# A helical minibinder against a pyridoxamine 5'-phosphate oxidase putative domain

## The starting design and how it sat

The starting design was a 69-residue minibinder that met its target with two helices. The target was a pyridoxamine 5'-phosphate oxidase putative domain-containing protein, or possibly one domain of it. All structures and binding effects described here were computed, and none was measured.

Starting design: DIEEILKLIAEFIKRFAEEDGEHLALAKKHPDAGEIEDAGDDIDEYTALQPKMAHSFEMKINAVIARNQ

Target sequence: MSLGDDKYLLLTTFRRNGTPVPTPVWAVRRGGTIYAWSAADAGKVKRIRNNADVTIAPCDFRGNPTGDSAPARAKVLDERASEEARHLIGRKYGLVGKITLLGSRIRRGRTGTVGIEITET

In silico complex, binder last:
């Protein structure tokens, strides 16, 4: 079982002062790359733009780690790549995933959420 | 049945929109909260709640399916 194959991923991003901020996310692994989904205005997105170095671990739905962390590099995706990431998320999480994506599309529009590309380092 | 599931979907979308609106209002109320350290925690909590909220919805859907089988 590789990181990103579990149901939830604990994505830890870092503030400018180095403080870790762990957040559970939906994520899907495609080959050697992990794709996560987030609100475009989320703090983790701002932190990744400032510092692309992150850590990832498997977690439960509450964000409690269920395995070892690993270093990774994250990149906020443009709109086209974000739409592909949203599609993969909708496939992985089934009905609940599709409804959540629909609700976010209605409330936030297409650009109100983004994909995050994560690669283990 | 299908009508119960459609009502649960509508409730989930409504609740999602309400929670999302609360987080957006918080971000607007604190314009300096767009800095990475402060506003991110509130908005990250909303993002972190997506798995929790989706989990609760999933359990409700599964309960309806189980009752109808």
């Amino acid at each position: 079982m590789s990181l990103g194959d579990d149901k939830y991923l604990l994505l830890t991003t870092f503030r400018r002062n180095g403080t870790p901020v762990p957040t559970p996310v939906w994520a899907v692994r495609r080959g050697g790359t992990i794709y996560a989904w987030s609100a475009a205005d989320a703090g983790k997105v701002k932190r990744i733009r400032n510092n692309a170095d992150v850590t990832i671990a498997p977690c439960d739905f509450r964000g409690n780690p269920t395995g070892d962390s690993a270093p990774a590099r994250a990149k906020v995706l443009d709109e086209r790549a974000s739409e592909e990431a949203r599609h993969l998320i909708g496939r992985k999480y089934g009905l609940v995933g599709k409804i959540t994506l629909l609700g976010s599309r209605i409330r936030r529009g297409r650009t109100g959420t983004v994909g995050i590309e994560i690669t283990e380092t | 049945d299908i009508e119960e599931i459609l009502k649960l979907i509508a409730e989930f979308i409504k609740r999602f929109a309400e929670e999302d609106g609360e987080h957006l209002a918080l971000a607007k109320k604190h314009p300096d909260a767009g800095e990475i350290e402060d506003a991110g925690d509130d908005i990250d909590e909303y993002t972190a709640l997506q798995p929790k909220m989706a989990h609760s919805f999933e359990m409700k859907i599964n309960a309806v399916i189980a009752r109808n089988q």

Binder helix 1 lay against the target helix running from Ile99 to Arg108. Binder helix 2 covered more ground: its acidic early turns faced target Arg15, Lys44 and Arg47, its middle crossed target Tyr8, Pro24, Trp26 and Phe61, and its later turns reached target Val96 and Lys7. Each variant was built on the current lead, meaning the best design up to that point, and compared with it.

## The edges of the interface

The variant with I36A and K52F was predicted to bind on a par with the starting design, which remained the current lead. Binder Ile36 had only grazed target Arg15, while binder Lys52 had rested against target Phe61 and Arg62. A phenylalanine could in principle pair with the target's ring, but the variant could not be placed with confidence, so its contacts were unknown.

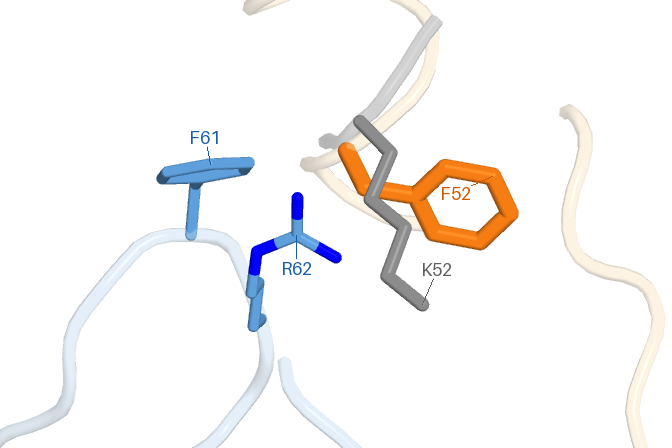
Binder edit K52F beside target Phe61 and Arg62, with the old side chain in gray, the new one in orange and target residues in blue. The close-ups each come from a single predicted structure, whose polar contacts are dashed; the discussion ignores those that don't recur across predictions.

With D20V and E58V, the binder was predicted to be looser than the current lead, and the pair was dropped. Binder Asp20 had formed salt bridges with target Arg107 and Arg108, as had binder Glu58 with target Lys7. No reliable pose emerged, but valine carries no charge, so the loss of ion pairs at either position was a plausible cause.

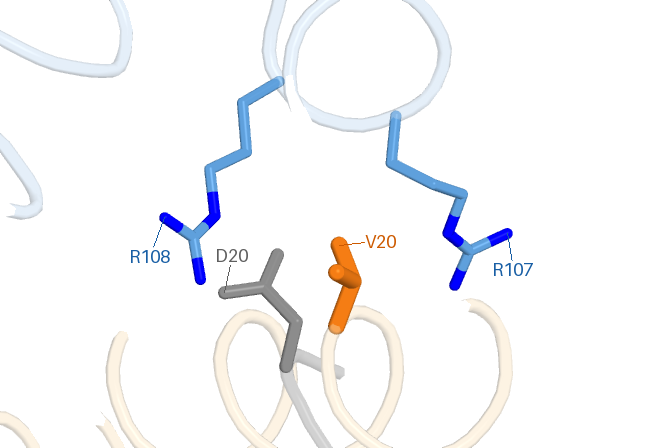
Binder edit D20V with target Arg107 and Arg108.

The complex bearing F57L was modelled as tighter, and this variant became the current lead. Late in binder helix 2, Phe57 had touched target Val96 and Ile99, whereas leucine touched only Val96. Elsewhere, binder Gly40 gained a backbone hydrogen bond with target Gly43, and binder Tyr46 gained a hydrogen bond to target Arg107. Binder Asp20 and Glu58 stopped packing against target Arg108 and Val96, respectively. The smaller side chain may have let the whole helix settle differently.

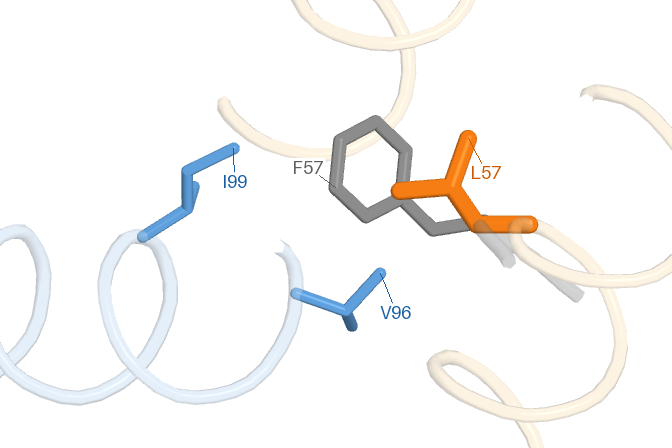
Binder edit F57L next to target Val96 and Ile99.

## The basic patch and the aromatic patch

The predicted interface for I43R with D44T was far worse than that of the current lead, and neither edit was kept. Binder Ile43 had lain against target Asp41 and Ala42. Binder Asp44 had nestled against target Thr23, hydrogen bonded to the backbone of target Gly43 and Lys44, and formed salt bridges with target Lys44 and Arg47. A carboxylate suits such a site at the start of a helix, where backbone amides are exposed. The variant had no dependable pose, but removing that acid and adding a positive charge near a basic patch could both have hurt.

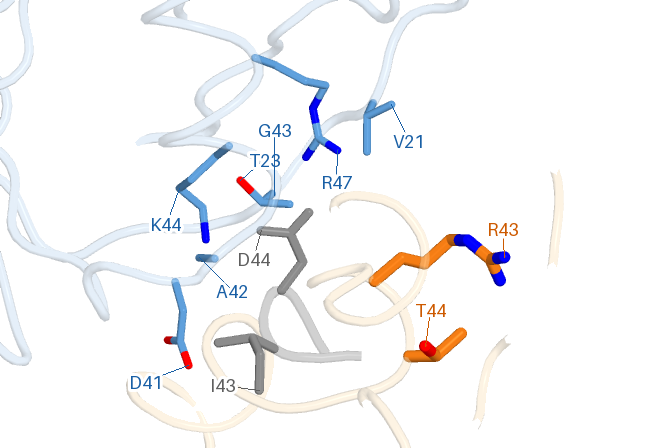
Binder edits D44T and I43R laid onto the earlier design's pose, near target Thr23, Asp41, Ala42, Gly43, Lys44 and Arg47.

For F16D with P51L, the computed call was far better, and the pair entered the current lead. In helix 1, binder Phe16 had leaned on target Thr100, and Asp16 instead made a salt bridge with target Arg107. In helix 2, binder Pro51 had reached target Tyr8 and Phe61, and Leu51 added target Pro24, Val25 and Trp26. Leucine probably filled this nonpolar patch more fully, and it also restores the backbone hydrogen bond that proline denies a helix. Among other shifts, binder Gln50 gained a hydrogen bond to target Ser104. The gain could not be divided between the two edits.

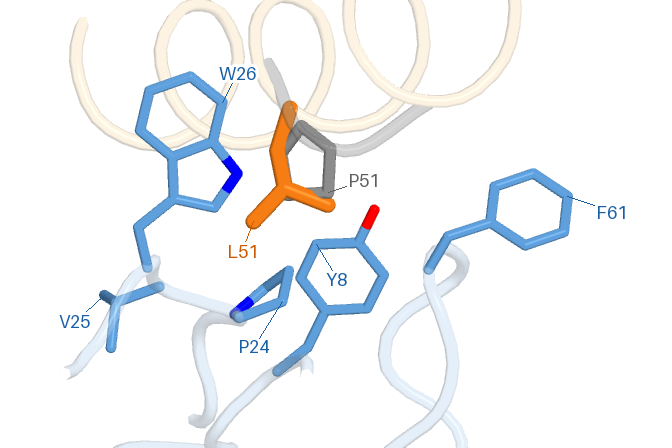
Binder edit P51L among target Tyr8, Pro24, Val25, Trp26 and Phe61.

D32G with A54L gave a loss in predicted binding, leaving the current lead unchanged. Glycine removed the salt bridge from binder Asp32 to target Lys46. Binder Leu54 kept alanine's contact with target Trp26 and added target Val96, yet binder Phe12 came away from target Ile99 and Thr100. The added bulk may have lifted helix 1, although the lost charge or glycine's flexibility could equally have been responsible.

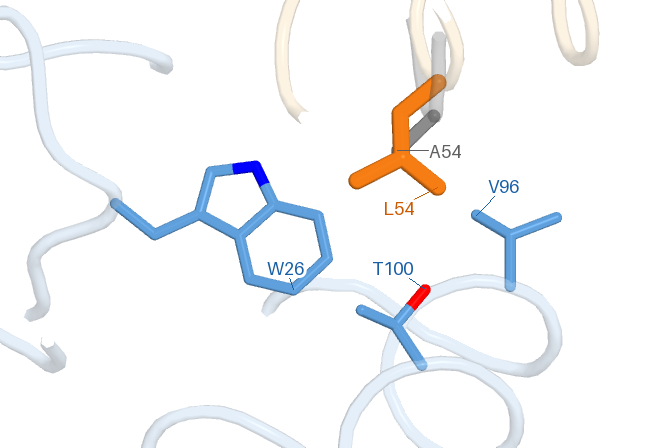
Binder edit A54L with target Trp26, Val96 and Thr100.

Carrying I9R and L51W, the binder was expected to be far looser than the current lead, and it was set aside. Binder Ile9 had made a nonpolar contact with target Ile99, and binder Leu51 had occupied the aromatic patch. Tryptophan may have been too large for that space, and arginine is a poor partner for isoleucine, but there was no trustworthy pose to check either idea against.

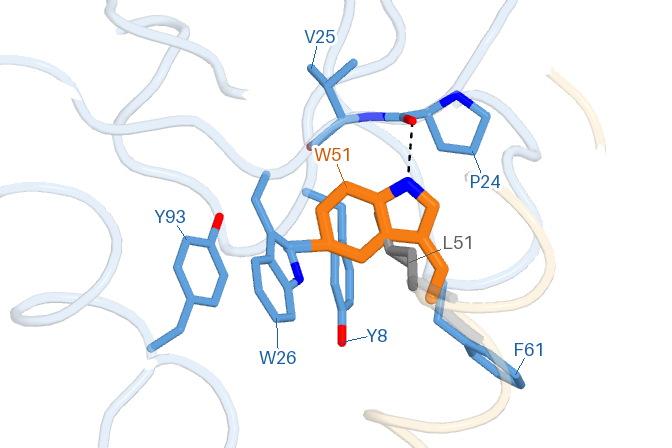
Binder edit L51W with target Tyr8, Pro24, Val25, Trp26, Phe61 and Tyr93.

## Around target Ile99 and Pro24

The modelled complex with I13V was about as tight as with the current lead, so binder Ile13 stayed. This helix 1 residue had packed against target Ile99, which the shorter valine barely reached, while binder Glu35 picked up a contact with target Asn17. Close packing at position 13 appeared to be dispensable.

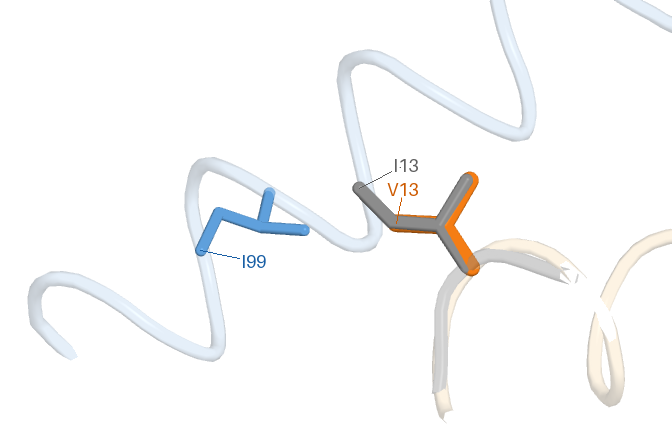
Binder edit I13V facing target Ile99.

A48I gave a predicted interface about equal to that of the current lead and was not adopted. In the middle of binder helix 2, alanine and isoleucine both sat on target Pro24. The larger side chain found no new partner, and packing lapsed between binder Glu35 and target Arg16 and between binder His55 and target Tyr8. The site seemed to accept bulk without rewarding it.

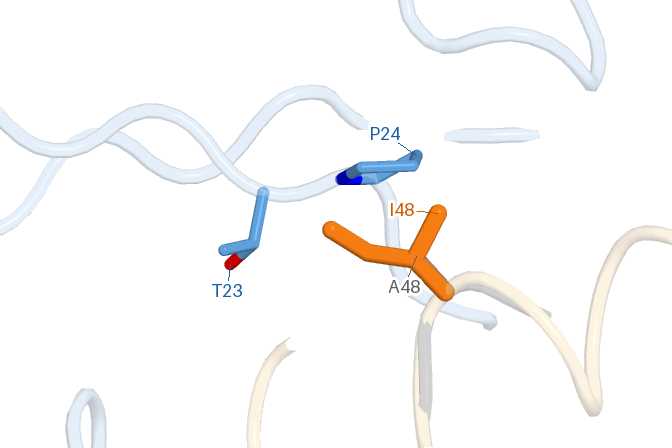
Binder edit A48I beside target Thr23 and Pro24.

For I9S with L51P, the prediction was far worse, and the current lead stood. Binder Ser9 scarcely reached target Ile99, and binder Pro51 held target Tyr8 and Phe61 but gave up Pro24, Val25 and Trp26. Neighboring binder Gln50 also lost its contacts with target Trp37, Thr100 and Ser104. This agreed with leucine having contributed to the earlier gain, though again position 51 did not change alone.

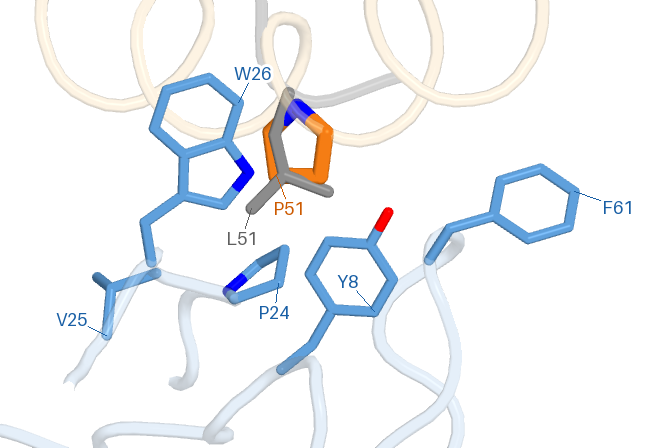
Binder edit L51P among target Tyr8, Pro24, Val25, Trp26 and Phe61.

## Along binder helix 2

Predicted binding for E37I with I43L came out level with the current lead, and neither edit was carried forward. Binder Glu37 had formed salt bridges with target Arg15 and Arg47, whereas isoleucine merely brushed Arg15. Binder Leu43 covered target Asp41 and Ala42 just as isoleucine had. The result suggested that not every salt bridge to the basic patch mattered equally.

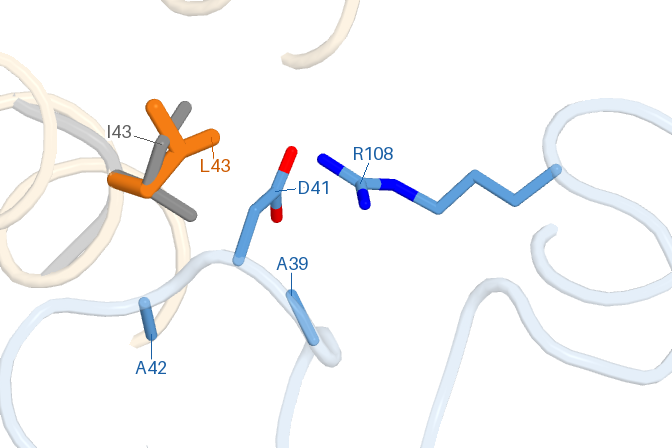
Binder edit I43L with target Ala39, Asp41, Ala42 and Arg108.

H55I left the binder looser than the current lead in the prediction, so histidine was retained. Binder His55 had packed against target Tyr8 and Phe61 and hydrogen bonded to Tyr8. Isoleucine kept the packing without the bond, and binder Leu51 lost touch with target Phe61. Either the polar contact or the flat shape of the ring might have been what was missed.

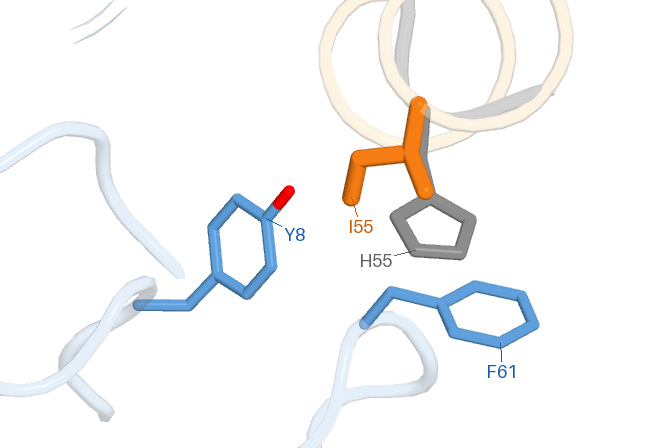
Binder edit H55I against target Tyr8 and Phe61.

The complex bearing A48I and H55F was computed to be about as tight as that of the current lead, which was kept. Binder Ile48 again rested on target Pro24, and binder Phe55 met target Tyr8 and Phe61 without a hydrogen bond. Since A48I alone had been neutral, the contrast with H55I suggested that a ring at position 55 mattered more than the bond.

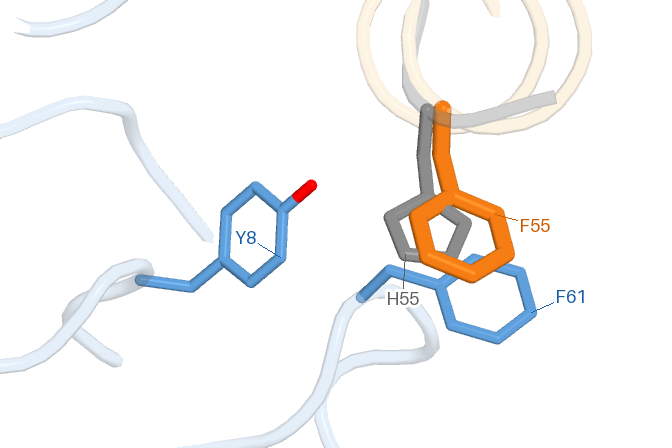
Binder edit H55F against target Tyr8 and Phe61.

The interface predicted for I43M with K52R roughly matched that of the current lead, and the pair was not taken up. Binder Met43 touched the same target Asp41 and Ala42 as isoleucine and leucine had. Binder Arg52 kept lysine's contact with target Phe61 and extended to target Arg62, where like charges may have offset the extra packing.

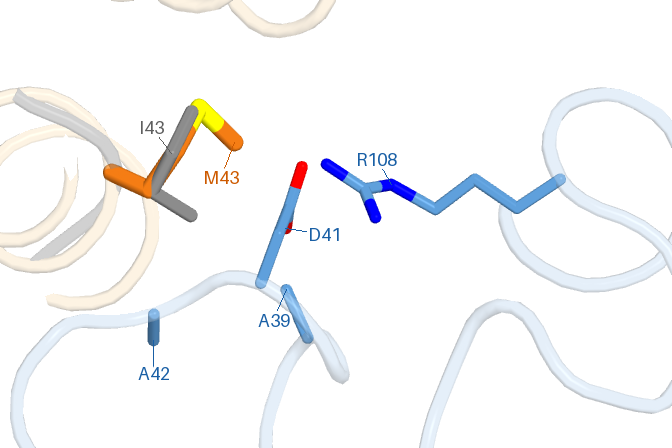
Binder edit I43M with target Ala39, Asp41, Ala42 and Arg108.

Y46E with L57F drew a far worse prediction than the current lead and was discarded. Binder Tyr46 had hydrogen bonded to target Arg107, but glutamate found no lasting partner despite its complementary charge. Binder Phe57 still touched target Val96, while helix 1 rearranged its contacts: binder Ile9 and Ile13 left target Ile99, and binder Phe12 traded target Thr100 for Val96. New contacts with target Arg107 and Arg108 evidently did not compensate. Undoing F57L probably explained some of the loss, but the share due to Y46E was unknown.

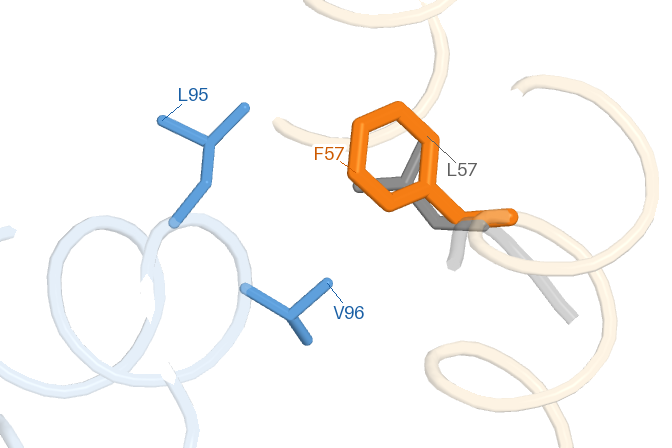
Binder edit L57F near target Leu95 and Val96.

## The target helices bearing Lys44 and Arg107

D20W with D44V produced a large loss in predicted binding, and the current lead was unchanged. The edits removed the binder acid paired with target Arg107 and Arg108, along with the one paired with target Lys44 and Arg47. The variant's placement was uncertain. Both positions had figured in earlier losses, consistent with these basic sites preferring acids to hydrophobic side chains.

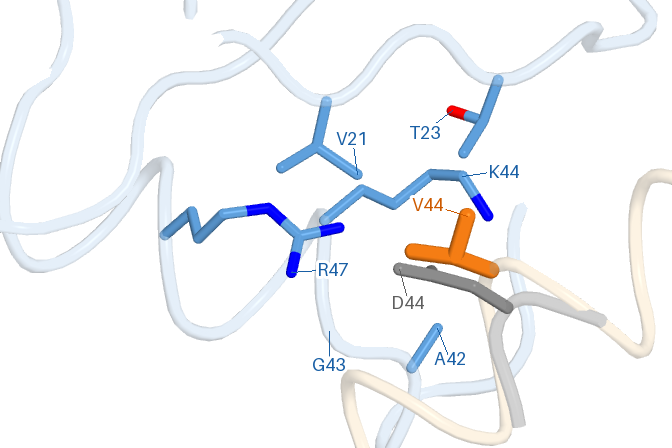
Binder edit D44V laid onto the earlier design's pose, near target Val21, Thr23, Ala42, Gly43, Lys44 and Arg47.

With P31E and D42T, the binder was predicted to be tighter, and it became the current lead. Binder Pro31 had made no steady contact, and Glu31 only skimmed target Lys46. Binder position 42 had no consistent partner before or after. Binder Leu24 gained packing against target Arg108, while binder Asp32 lost its salt bridge to target Lys46 and binder Glu35 left target Arg16. These contacts did not explain the gain, though removing a proline from helix 1 may have helped the binder's own shape.

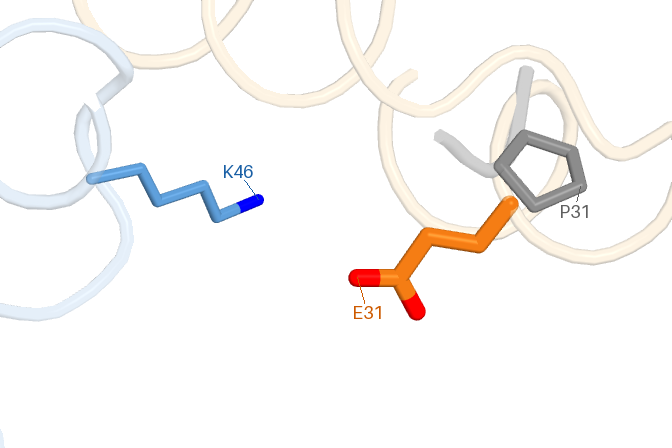
Binder edit P31E near target Lys46.

The complex with D44I alone was modelled as looser than with the current lead, so aspartate stayed. Binder Ile44 fitted against target Thr23, Ala42, Gly43 and Lys44, but made neither the backbone hydrogen bonds nor the salt bridges of Asp44. Binder Thr47 also lost its hydrogen bond to target Lys44. This variant isolated position 44 and implied that nonpolar packing could not replace the carboxylate.

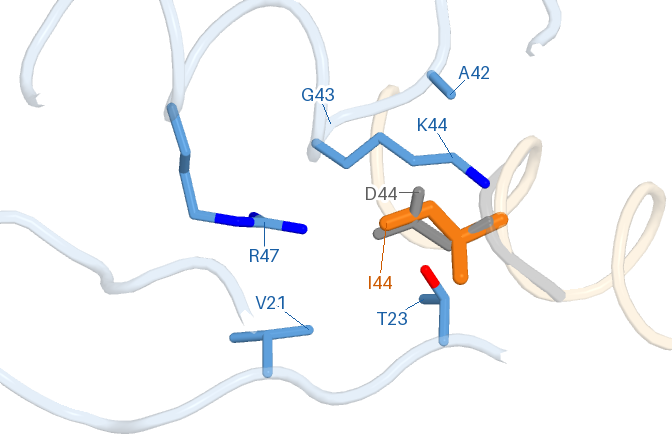
Binder edit D44I among target Val21, Thr23, Ala42, Gly43, Lys44 and Arg47.

The predicted interface for F12Y with I13L was about as good as that of the current lead, and neither edit was kept. Both binder positions still packed against target Ile99, and the hydroxyl of Tyr12 added a hydrogen bond to target Thr100. That bond may only have repaid the cost of displacing water, or been offset by lost packing between binder His55 and target Tyr8.

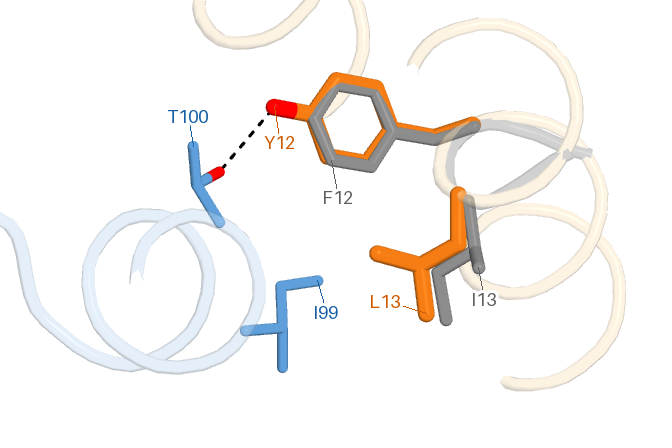
Binder edits F12Y and I13L with target Ile99 and Thr100.

## The whole interface

The best design overall carried F57L, F16D, P51L, P31E and D42T. It was predicted to bind far better than the starting design, and its interface was modelled with confidence.

Final design: DIEEILKLIAEFIKRDAEEDGEHLALAKKHEDAGEIEDAGDTIDEYTALQLKMAHSLEMKINAVIARNQ

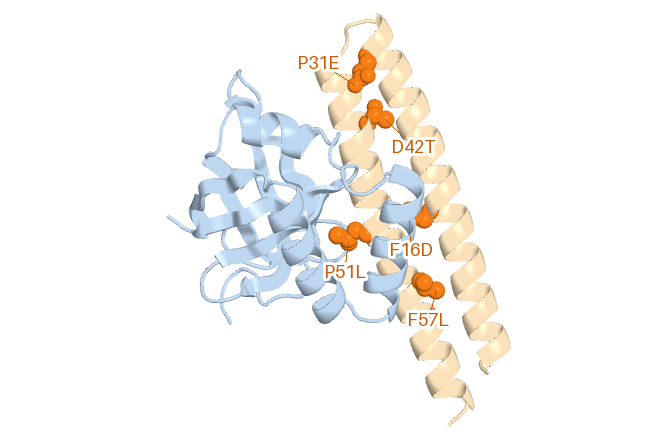
The whole final complex, with the target in pale blue, the binder in pale orange and side chains that differ from the start as orange spheres.

The predictions favored a binder with acids facing the target's basic sites and well-sized nonpolar side chains elsewhere. The clearest acid was binder Asp44, which engaged the backbone of target Gly43 and Lys44 and the charges of Lys44 and Arg47. Binder Asp16 and Asp20 faced target Arg107, with Asp20 also reaching Arg108, although their support came only from paired edits. Binder Tyr46, Thr47 and Gln50 supplied further hydrogen bonds.

On the nonpolar surfaces, the favored binder had leucine at 51 in the aromatic patch, a histidine or phenylalanine ring at 55 against target Tyr8 and Phe61, leucine in preference to phenylalanine at 57, and isoleucine at 9 against target Ile99. Binder positions 12, 13, 37, 43, 48 and 52 accepted some substitutions without predicted benefit.

The predictions argued most directly against replacing Asp44, putting isoleucine at 55 or keeping phenylalanine at 57 in the binder. Paired edits also cautioned against proline or tryptophan at 51, polar residues at 9, hydrophobic residues at 20, arginine at 43, glutamate at 46 and extra bulk at 54. Touching more of the target was not enough by itself, and matching each site's charge and shape appeared to count for more.